# Mutations of a minibinder against a Campylobacterales DUF1456 protein

The target was a DUF1456 domain-containing protein from a Campylobacterales bacterium: MKNNEVIKKIIEAIDIDLDSVVEIYKLVDYNIKLDTLQRWFLSPNDDNFLLCSYEDLGNFLDAFIIFKRGASKDTKRSDEPIALTNNLILKKLRVALNLKEPEIEIIFALGEVSLTKQQLSSLFRKEGHKNFKECSDDILISFLDGLGEFYYTSGDSKIS

The starting design was a 92-residue minibinder: SALTPEHRRLGMRRLLRFVARPGRQVSEASEQFQLDLIDQGNDPEFNRQAAELLEEAARRNPNARPMVERLLRRIAERDPDFAPVAERFRAQ

Structure prediction before any mutation:
């Protein structure tokens, strides 16, 4: 259920249709049907609802990096035994979207979260570093909400 | 740790576009971030663009008016050329 919300907010923030998501998944040879994607967006009470697994989400993020940045010789497939933490989700999005630190600050502010520069830096530290801090689900969701606002392209591009 | 002029403008534009949506409540986090952007420099072109965006946000979302008045006053405190803008807004 959390992963369904996370991938939904990502897809909405970057404003791509589900046919494009299918094509993105092909970049890491991960077969996902359009019907499966549509079921992720159903109400959890719907009989046709499907859970988005950590494997599904991880492969999307890796494929999205390739889609945005191009393939790398050291690209890793998400079938490796590395746990997909909220911190890793943030790091993968930063890479895919080429977000500079000031833009990350703006995104968190748009998500209505007040973080110091030290707190923000701690979220991106390597796991095991003394200043590493785990990213809560609430902080991740706030970041994703801010990401949607950051890329928002309403029919009126002026402040109106 | 000051943002570049480009990022300061981007931050103000995005935050004020967000705040301008009718009915939206203005958070302390949003106001503080914008105050910090204003305080990071005193570039007249930034101040002019920020003032325009602030006034537009108040027109679209009346809930933003108290924040807009405070931020326009802060700009005017740092650049007296903006005192007439802040006073006209306050008098409305």
């Amino acid at each position: 259920m959390k992963n369904n919300e996370v991938i939904k907010k990502i897809i909405e923030a970057i404003d791509i249709d589900l046919d494009s998501v299918v094509e993105i998944y092909k970049l890491v040879d991960y077969n996902i049907k359009l019907d499966t994607l549509q079921r992720w967006f159903l109400s959890p009470n719907d009989d046709n609802f499907l859970l988005c697994s950590y494997e599904d989400l991880g492969n999307f993020l890796d494929a999205f990096i390739i889609f945005k940045r191009g393939a790398s010789k050291d690209t890793k497939r998400s079938d490796e035994p590395i746990a997909l933490t909220n911190n890793l989700i943030l790091k993968k999005l930063r890479v895919a979207l080429n977000l500079k630190e000031p833009e990350i600050e703006i995104i968190f502010a748009l998500g209505e979260v007040s973080l110091t520069k030290q707190q923000l830096s701690s979220l991106f530290r390597k796991e095991g570093h003394k200043n590493f801090k785990e990213c809560s689900d609430d902080i991740l969701i706030s970041f994703l909400d801010g990401l949607g606002e950051f890329y928002y392209t309403s029919g009126d591009s002026k402040i109106s | 740790s000051a943002l570049t002029p480009e990022h300061r403008r981007l931050g103000m534009r995005r935050l004020l576009r967000f705040v301008a949506r009718p009915g939206r409540q203005v958070s302390e986090a949003s106001e503080q971030f914008q105050l910090d952007l204003i305080d990071q420099g005193n570039d007249p072109e930034f101040n002019r663009q920020a003032a325009e965006l602030l006034e537009e946000a108040a027109r679209r979302n009346p809930n933003a008016r108290p924040m807009v008045e405070r931020l326009l006053r802060r700009i005017a405190e740092r650049d007296p050329d903006f005192a007439p803008v802040a006073e006209r807004f306050r008098a409305q």

The site centred on a hydrophobic patch formed by target I106, A109, L110 and F150, bordered by P102, Y152 and several glutamates. Binder helix 1 covered it with L10, R14, L15 and F18, while helix 2 contributed F33.

All structures and effects were computed rather than measured, each effect reflecting how a structure prediction model judged the interface. Every round was compared with the parent, the best design up to that point. Mutations always refer to the binder.

## 1. R14W

R14W, in helix 1, was predicted to be severely damaging. The arginine had rested against target L110 and F150 and hydrogen-bonded to the F150 backbone. With tryptophan, the binder could not be placed reliably, perhaps because a rigid, bulky ring cannot follow the path of a slender chain with a polar tip.

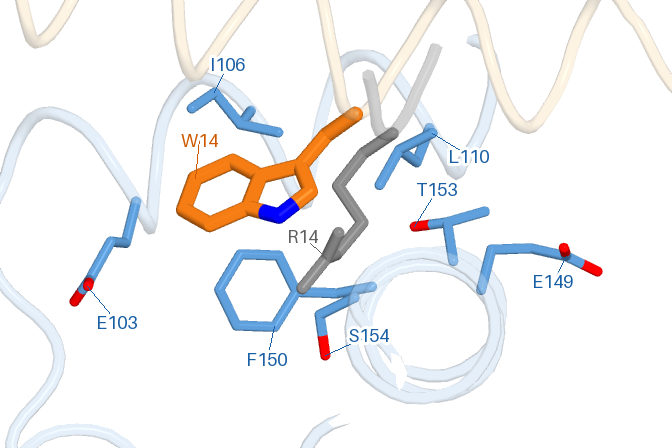
R14W, with the old side chain in gray, the new one in orange and target residues, including L110 and F150, in blue. The close-ups each come from a single predicted structure, whose polar contacts are dashed; the text goes by what most predictions agree on, which may be fewer bonds.

## 2. L53F

With L53F in helix 3, the modelled interface deteriorated. The leucine had made no consistent target contact. The phenylalanine grazed target I159, which binder R13 also came to touch, but these added contacts did not explain the decline.

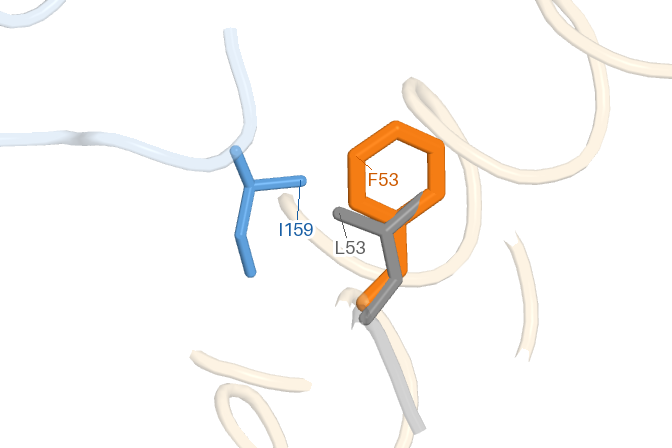
L53F beside target I159.

## 3. H7D

The helix 1 mutation H7D was predicted to be very harmful. The histidine had leaned on target P102, whereas the mutant had no well-defined binding mode. Repulsion between the aspartate and nearby target E103 was a plausible cause.

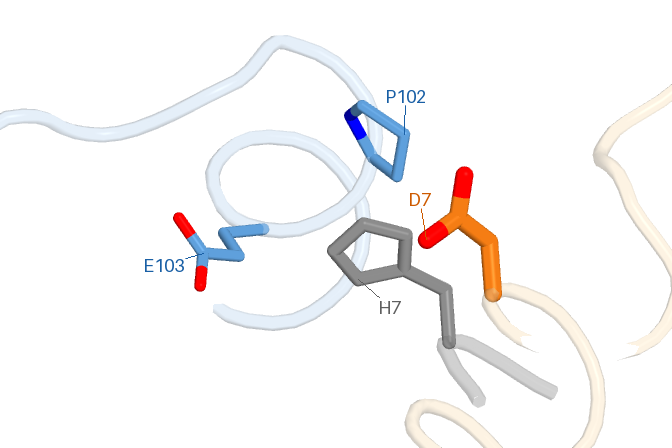
H7D with target P102 and E103.

## 4. R60T

R60T, in helix 3, was predicted to be tolerated, with no appreciable change. Neither side chain engaged the target consistently. Elsewhere, binder H7 gained a hydrogen bond to target E103, and binder R21 lost contact with target Y152. The parent was retained.

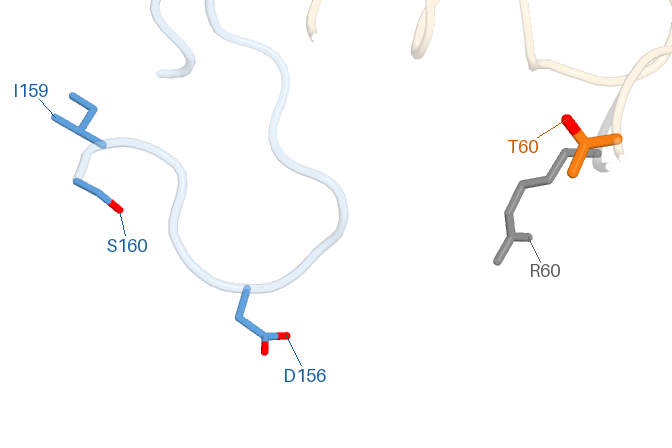
R60T with target D156, I159 and S160.

## 5. L15N

After L15N in helix 1, the modelled interface deteriorated sharply. The leucine had covered target A109 and L110, and with asparagine the binder's placement became uncertain. A polar amide probably suited this spot poorly, since neither target side chain can repay the hydrogen bonds it loses on leaving water.

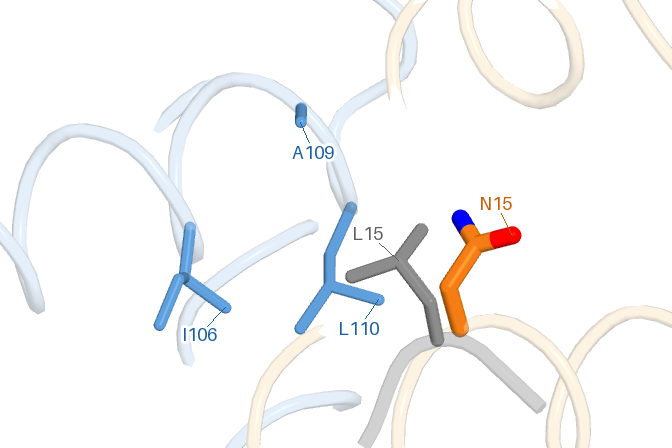
L15N with target I106, A109 and L110.

## 6. R60F

R60F was predicted to be highly damaging. The helix 3 arginine had lacked a persistent target contact, yet phenylalanine left no trustworthy model of the complex. The contacts offered no explanation, and the tolerance of threonine argued against loss of charge alone.

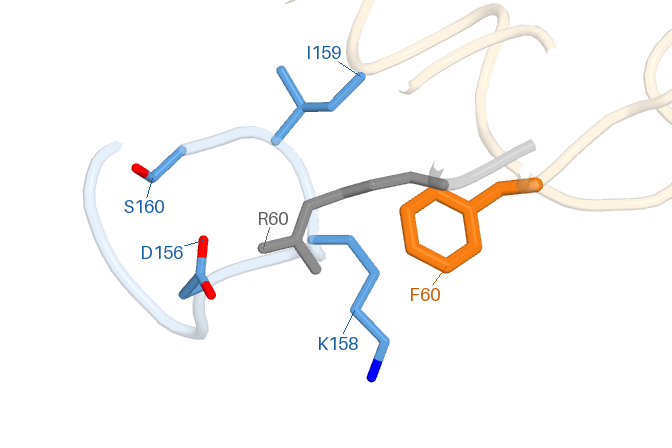
R60F with target D156, K158, I159 and S160.

## 7. H7Q, F18Y and E56N

Together, H7Q, F18Y and E56N were predicted to be very harmful. In helix 1, binder H7 had touched target P102, and binder F18 had spanned target L110, E112 and E149. Binder E56, in helix 3, had no regular target partner. The mutant's position was unresolved. A tyrosine hydroxyl may have fitted badly among the glutamates, but no single mutation could be blamed.

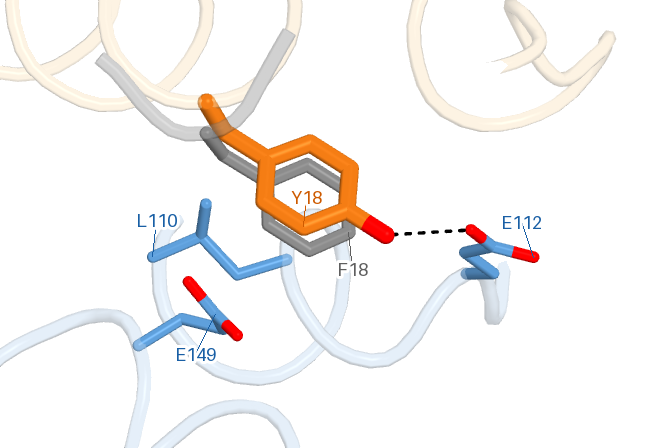
F18Y with target L110, E112 and E149.

## 8. A29P

With A29P in helix 2, the modelled interface improved, and this design became the parent. Proline lay against target E112 and S114, as alanine had. Binder H7 gained packing and a hydrogen bond with target E103, although that bond had brought no net benefit in round 4. Proline restricts backbone motion and may have steadied this part of the helix.

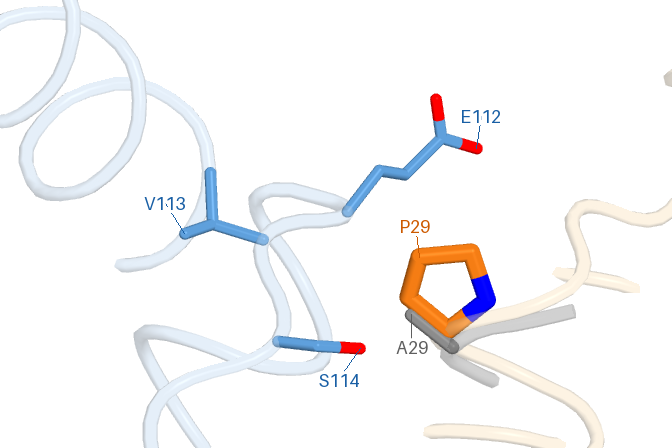
A29P with target E112, V113 and S114.

## 9. H7E, R60P and N61D

The combination of H7E, R60P and N61D was predicted to be severely damaging. In the parent, binder H7 met target P102 and E103, binder R60 now reached target I159, and binder loop residue N61 had no lasting contact. No dependable complex emerged for the mutant. Glutamate may have repelled target E103, and proline may have distorted helix 3, but these effects were not separated.

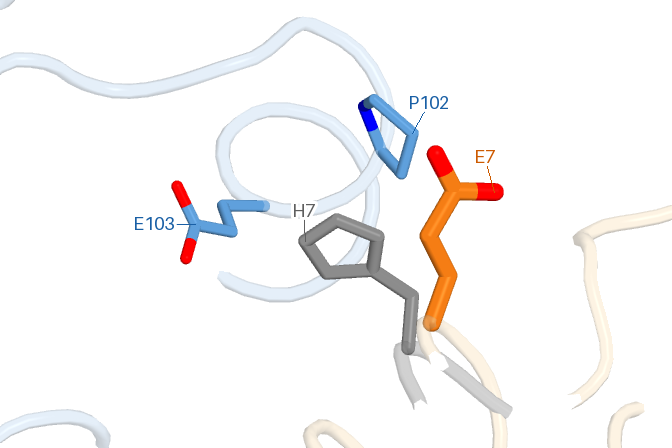
H7E with target P102 and E103.

## 10. L10N, F18A and P29L

When L10N, F18A and P29L were combined, the modelled interface deteriorated greatly. Binder L10 had contacted target I106 and F150, binder F18 had covered target L110, E112 and E149, and binder P29 had adjoined target E112 and S114. The mutant could not be positioned with confidence. Loss of hydrophobic surface from helix 1 was a likely contributor, though replacing the proline could also have mattered.

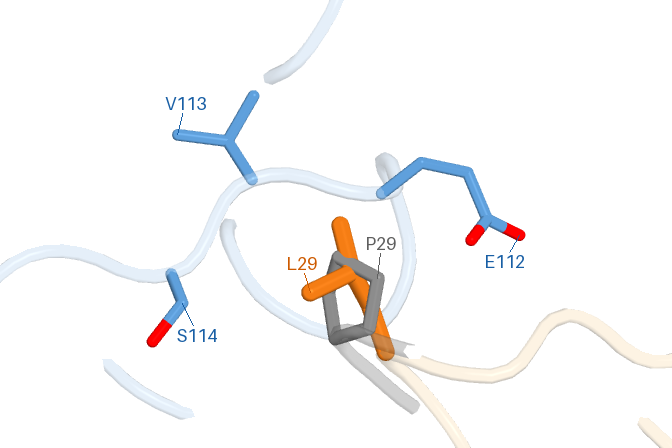
P29L with target E112, V113 and S114.

## 11. L3M

L3M, in the N-terminal loop, was predicted to be advantageous and was carried forward. Methionine kept the leucine's contact with target P102 and added one with target E105. Its longer, unbranched side chain presumably reached further along the edge of the site.

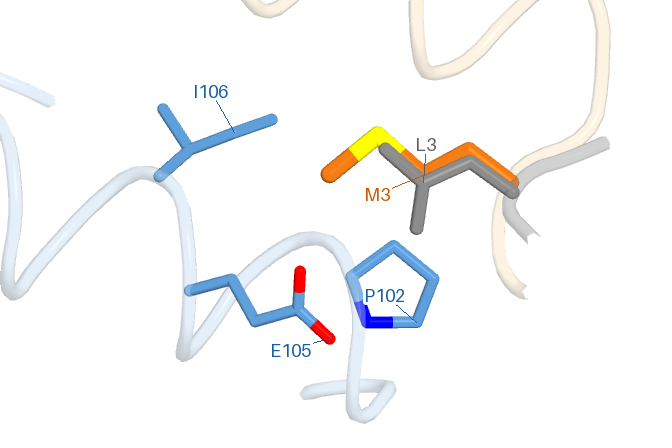
L3M with target P102, E105 and I106.

## 12. L10F

In helix 1, L10F was predicted to be harmful. Leucine had bridged target I106 and F150, whereas phenylalanine met only F150. Both side chains are hydrophobic, which suggested that shape mattered here, with the branched leucine fitting better than a flat ring.

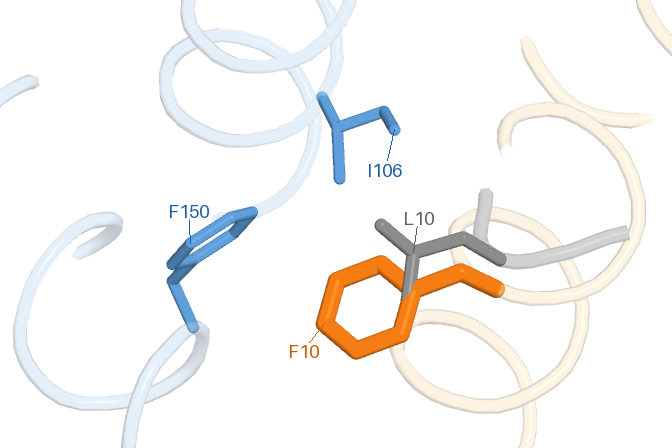
L10F with target I106 and F150.

## 13. H7Q, L10K and R17L

With H7Q, L10K and R17L, all in helix 1, the modelled interface deteriorated drastically. Binder R17 had hydrogen-bonded to the backbone of target E149 and Y152 and lain against Y152. Binder H7 had engaged target P102 and E103, and binder L10 had met target I106 and F150. The mutant gave no credible arrangement. A leucine side chain cannot form hydrogen bonds, and lysine brought charge to a hydrophobic position, but each mutation's share remained unknown.

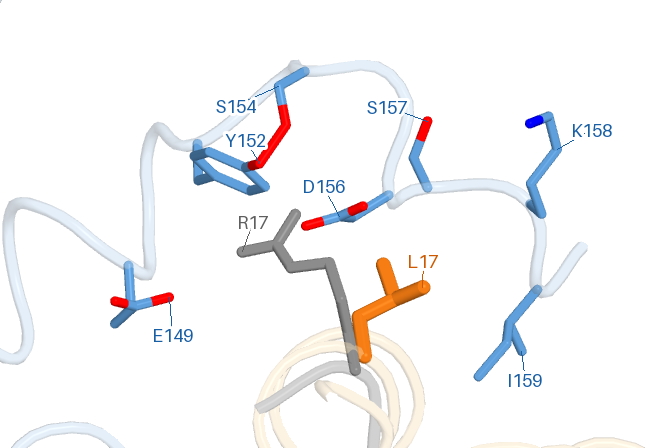
R17L with target residues including E149, Y152 and I159.

## 14. R14K

R14K was predicted to be harmless but offered no clear gain, so the parent was kept. Lysine reproduced the arginine's contacts with target L110 and F150, including the backbone hydrogen bond. Taken with R14W, this suggested that the position needed a long, flexible, positively charged side chain rather than arginine specifically.

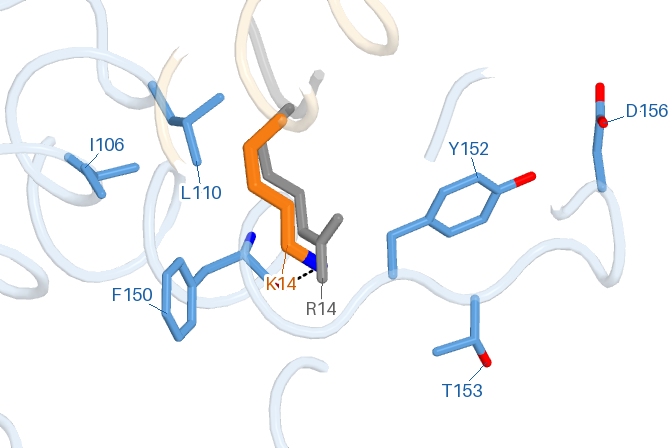
R14K with target residues including I106, L110 and F150.

## 15. S30V, Q34L and L53F

S30V, Q34L and L53F were jointly predicted to be helpful, and all were kept. In helix 2, neither binder S30 nor Q34 had held a target contact. The new V30 brushed target A109 and E112, while binder L34 remained unengaged. In helix 3, F53 settled against target I159, a contact the leucine had lacked, and binder R24 gained a salt bridge with target E149. Because L53F alone had been predicted to be harmful in the starting design, any benefit from it probably depended on the other mutations present.

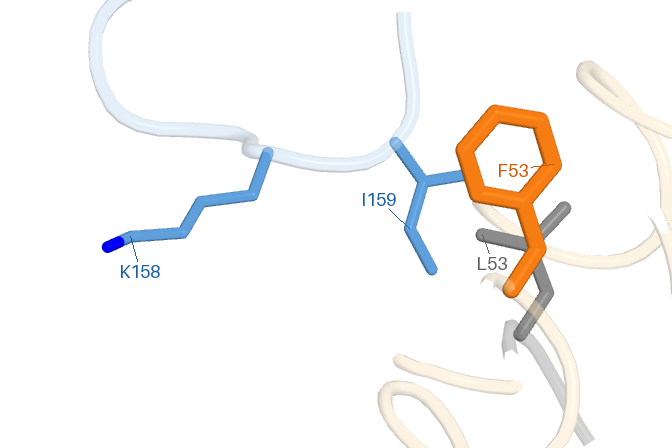
L53F with target K158 and I159.

## Final design

The best design carried L3M, A29P, S30V, Q34L and L53F: SAMTPEHRRLGMRRLLRFVARPGRQVSEPVEQFLLDLIDQGNDPEFNRQAAEFLEEAARRNPNARPMVERLLRRIAERDPDFAPVAERFRAQ

Its modelled interface was greatly improved over the start and was predicted with confidence.

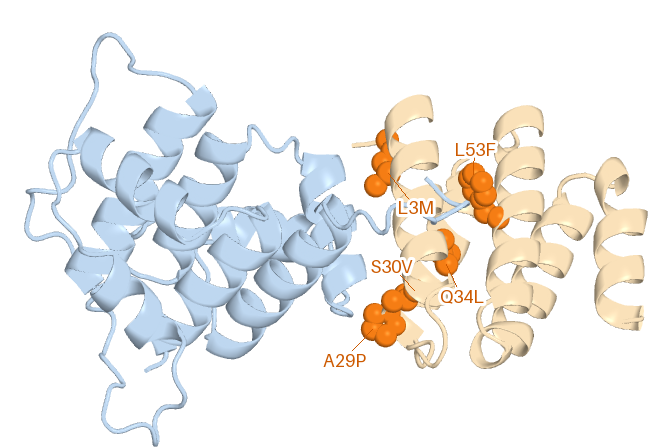
The final complex, with the target in pale blue, the binder in pale orange and side chains that differ from the start as orange spheres.

## What the predictions favored

The predictions favored a hydrophobic binder core of L10, L15, F18 and F33 over target I106, A109, L110 and F150. Leucine was preferred to phenylalanine at position 10 and to asparagine at 15. Binder F18 was changed only in combinations, and F33 was untested.

Around this core, long basic side chains supplied polar contacts. Binder R17 and either arginine or lysine at position 14 hydrogen-bonded to the target backbone, while binder R21 and R24 paired with target E149. At the edges, the predictions favored methionine at binder position 3 and histidine at 7 near target P102, and proline at 29 near target E112. Binder F53, beside target I159, was favored only as part of a set with V30 and L34.

The changes to avoid in the binder were tryptophan at 14, an acidic residue at 7, phenylalanine at 60 and, most likely, polar or small replacements within the hydrophobic core.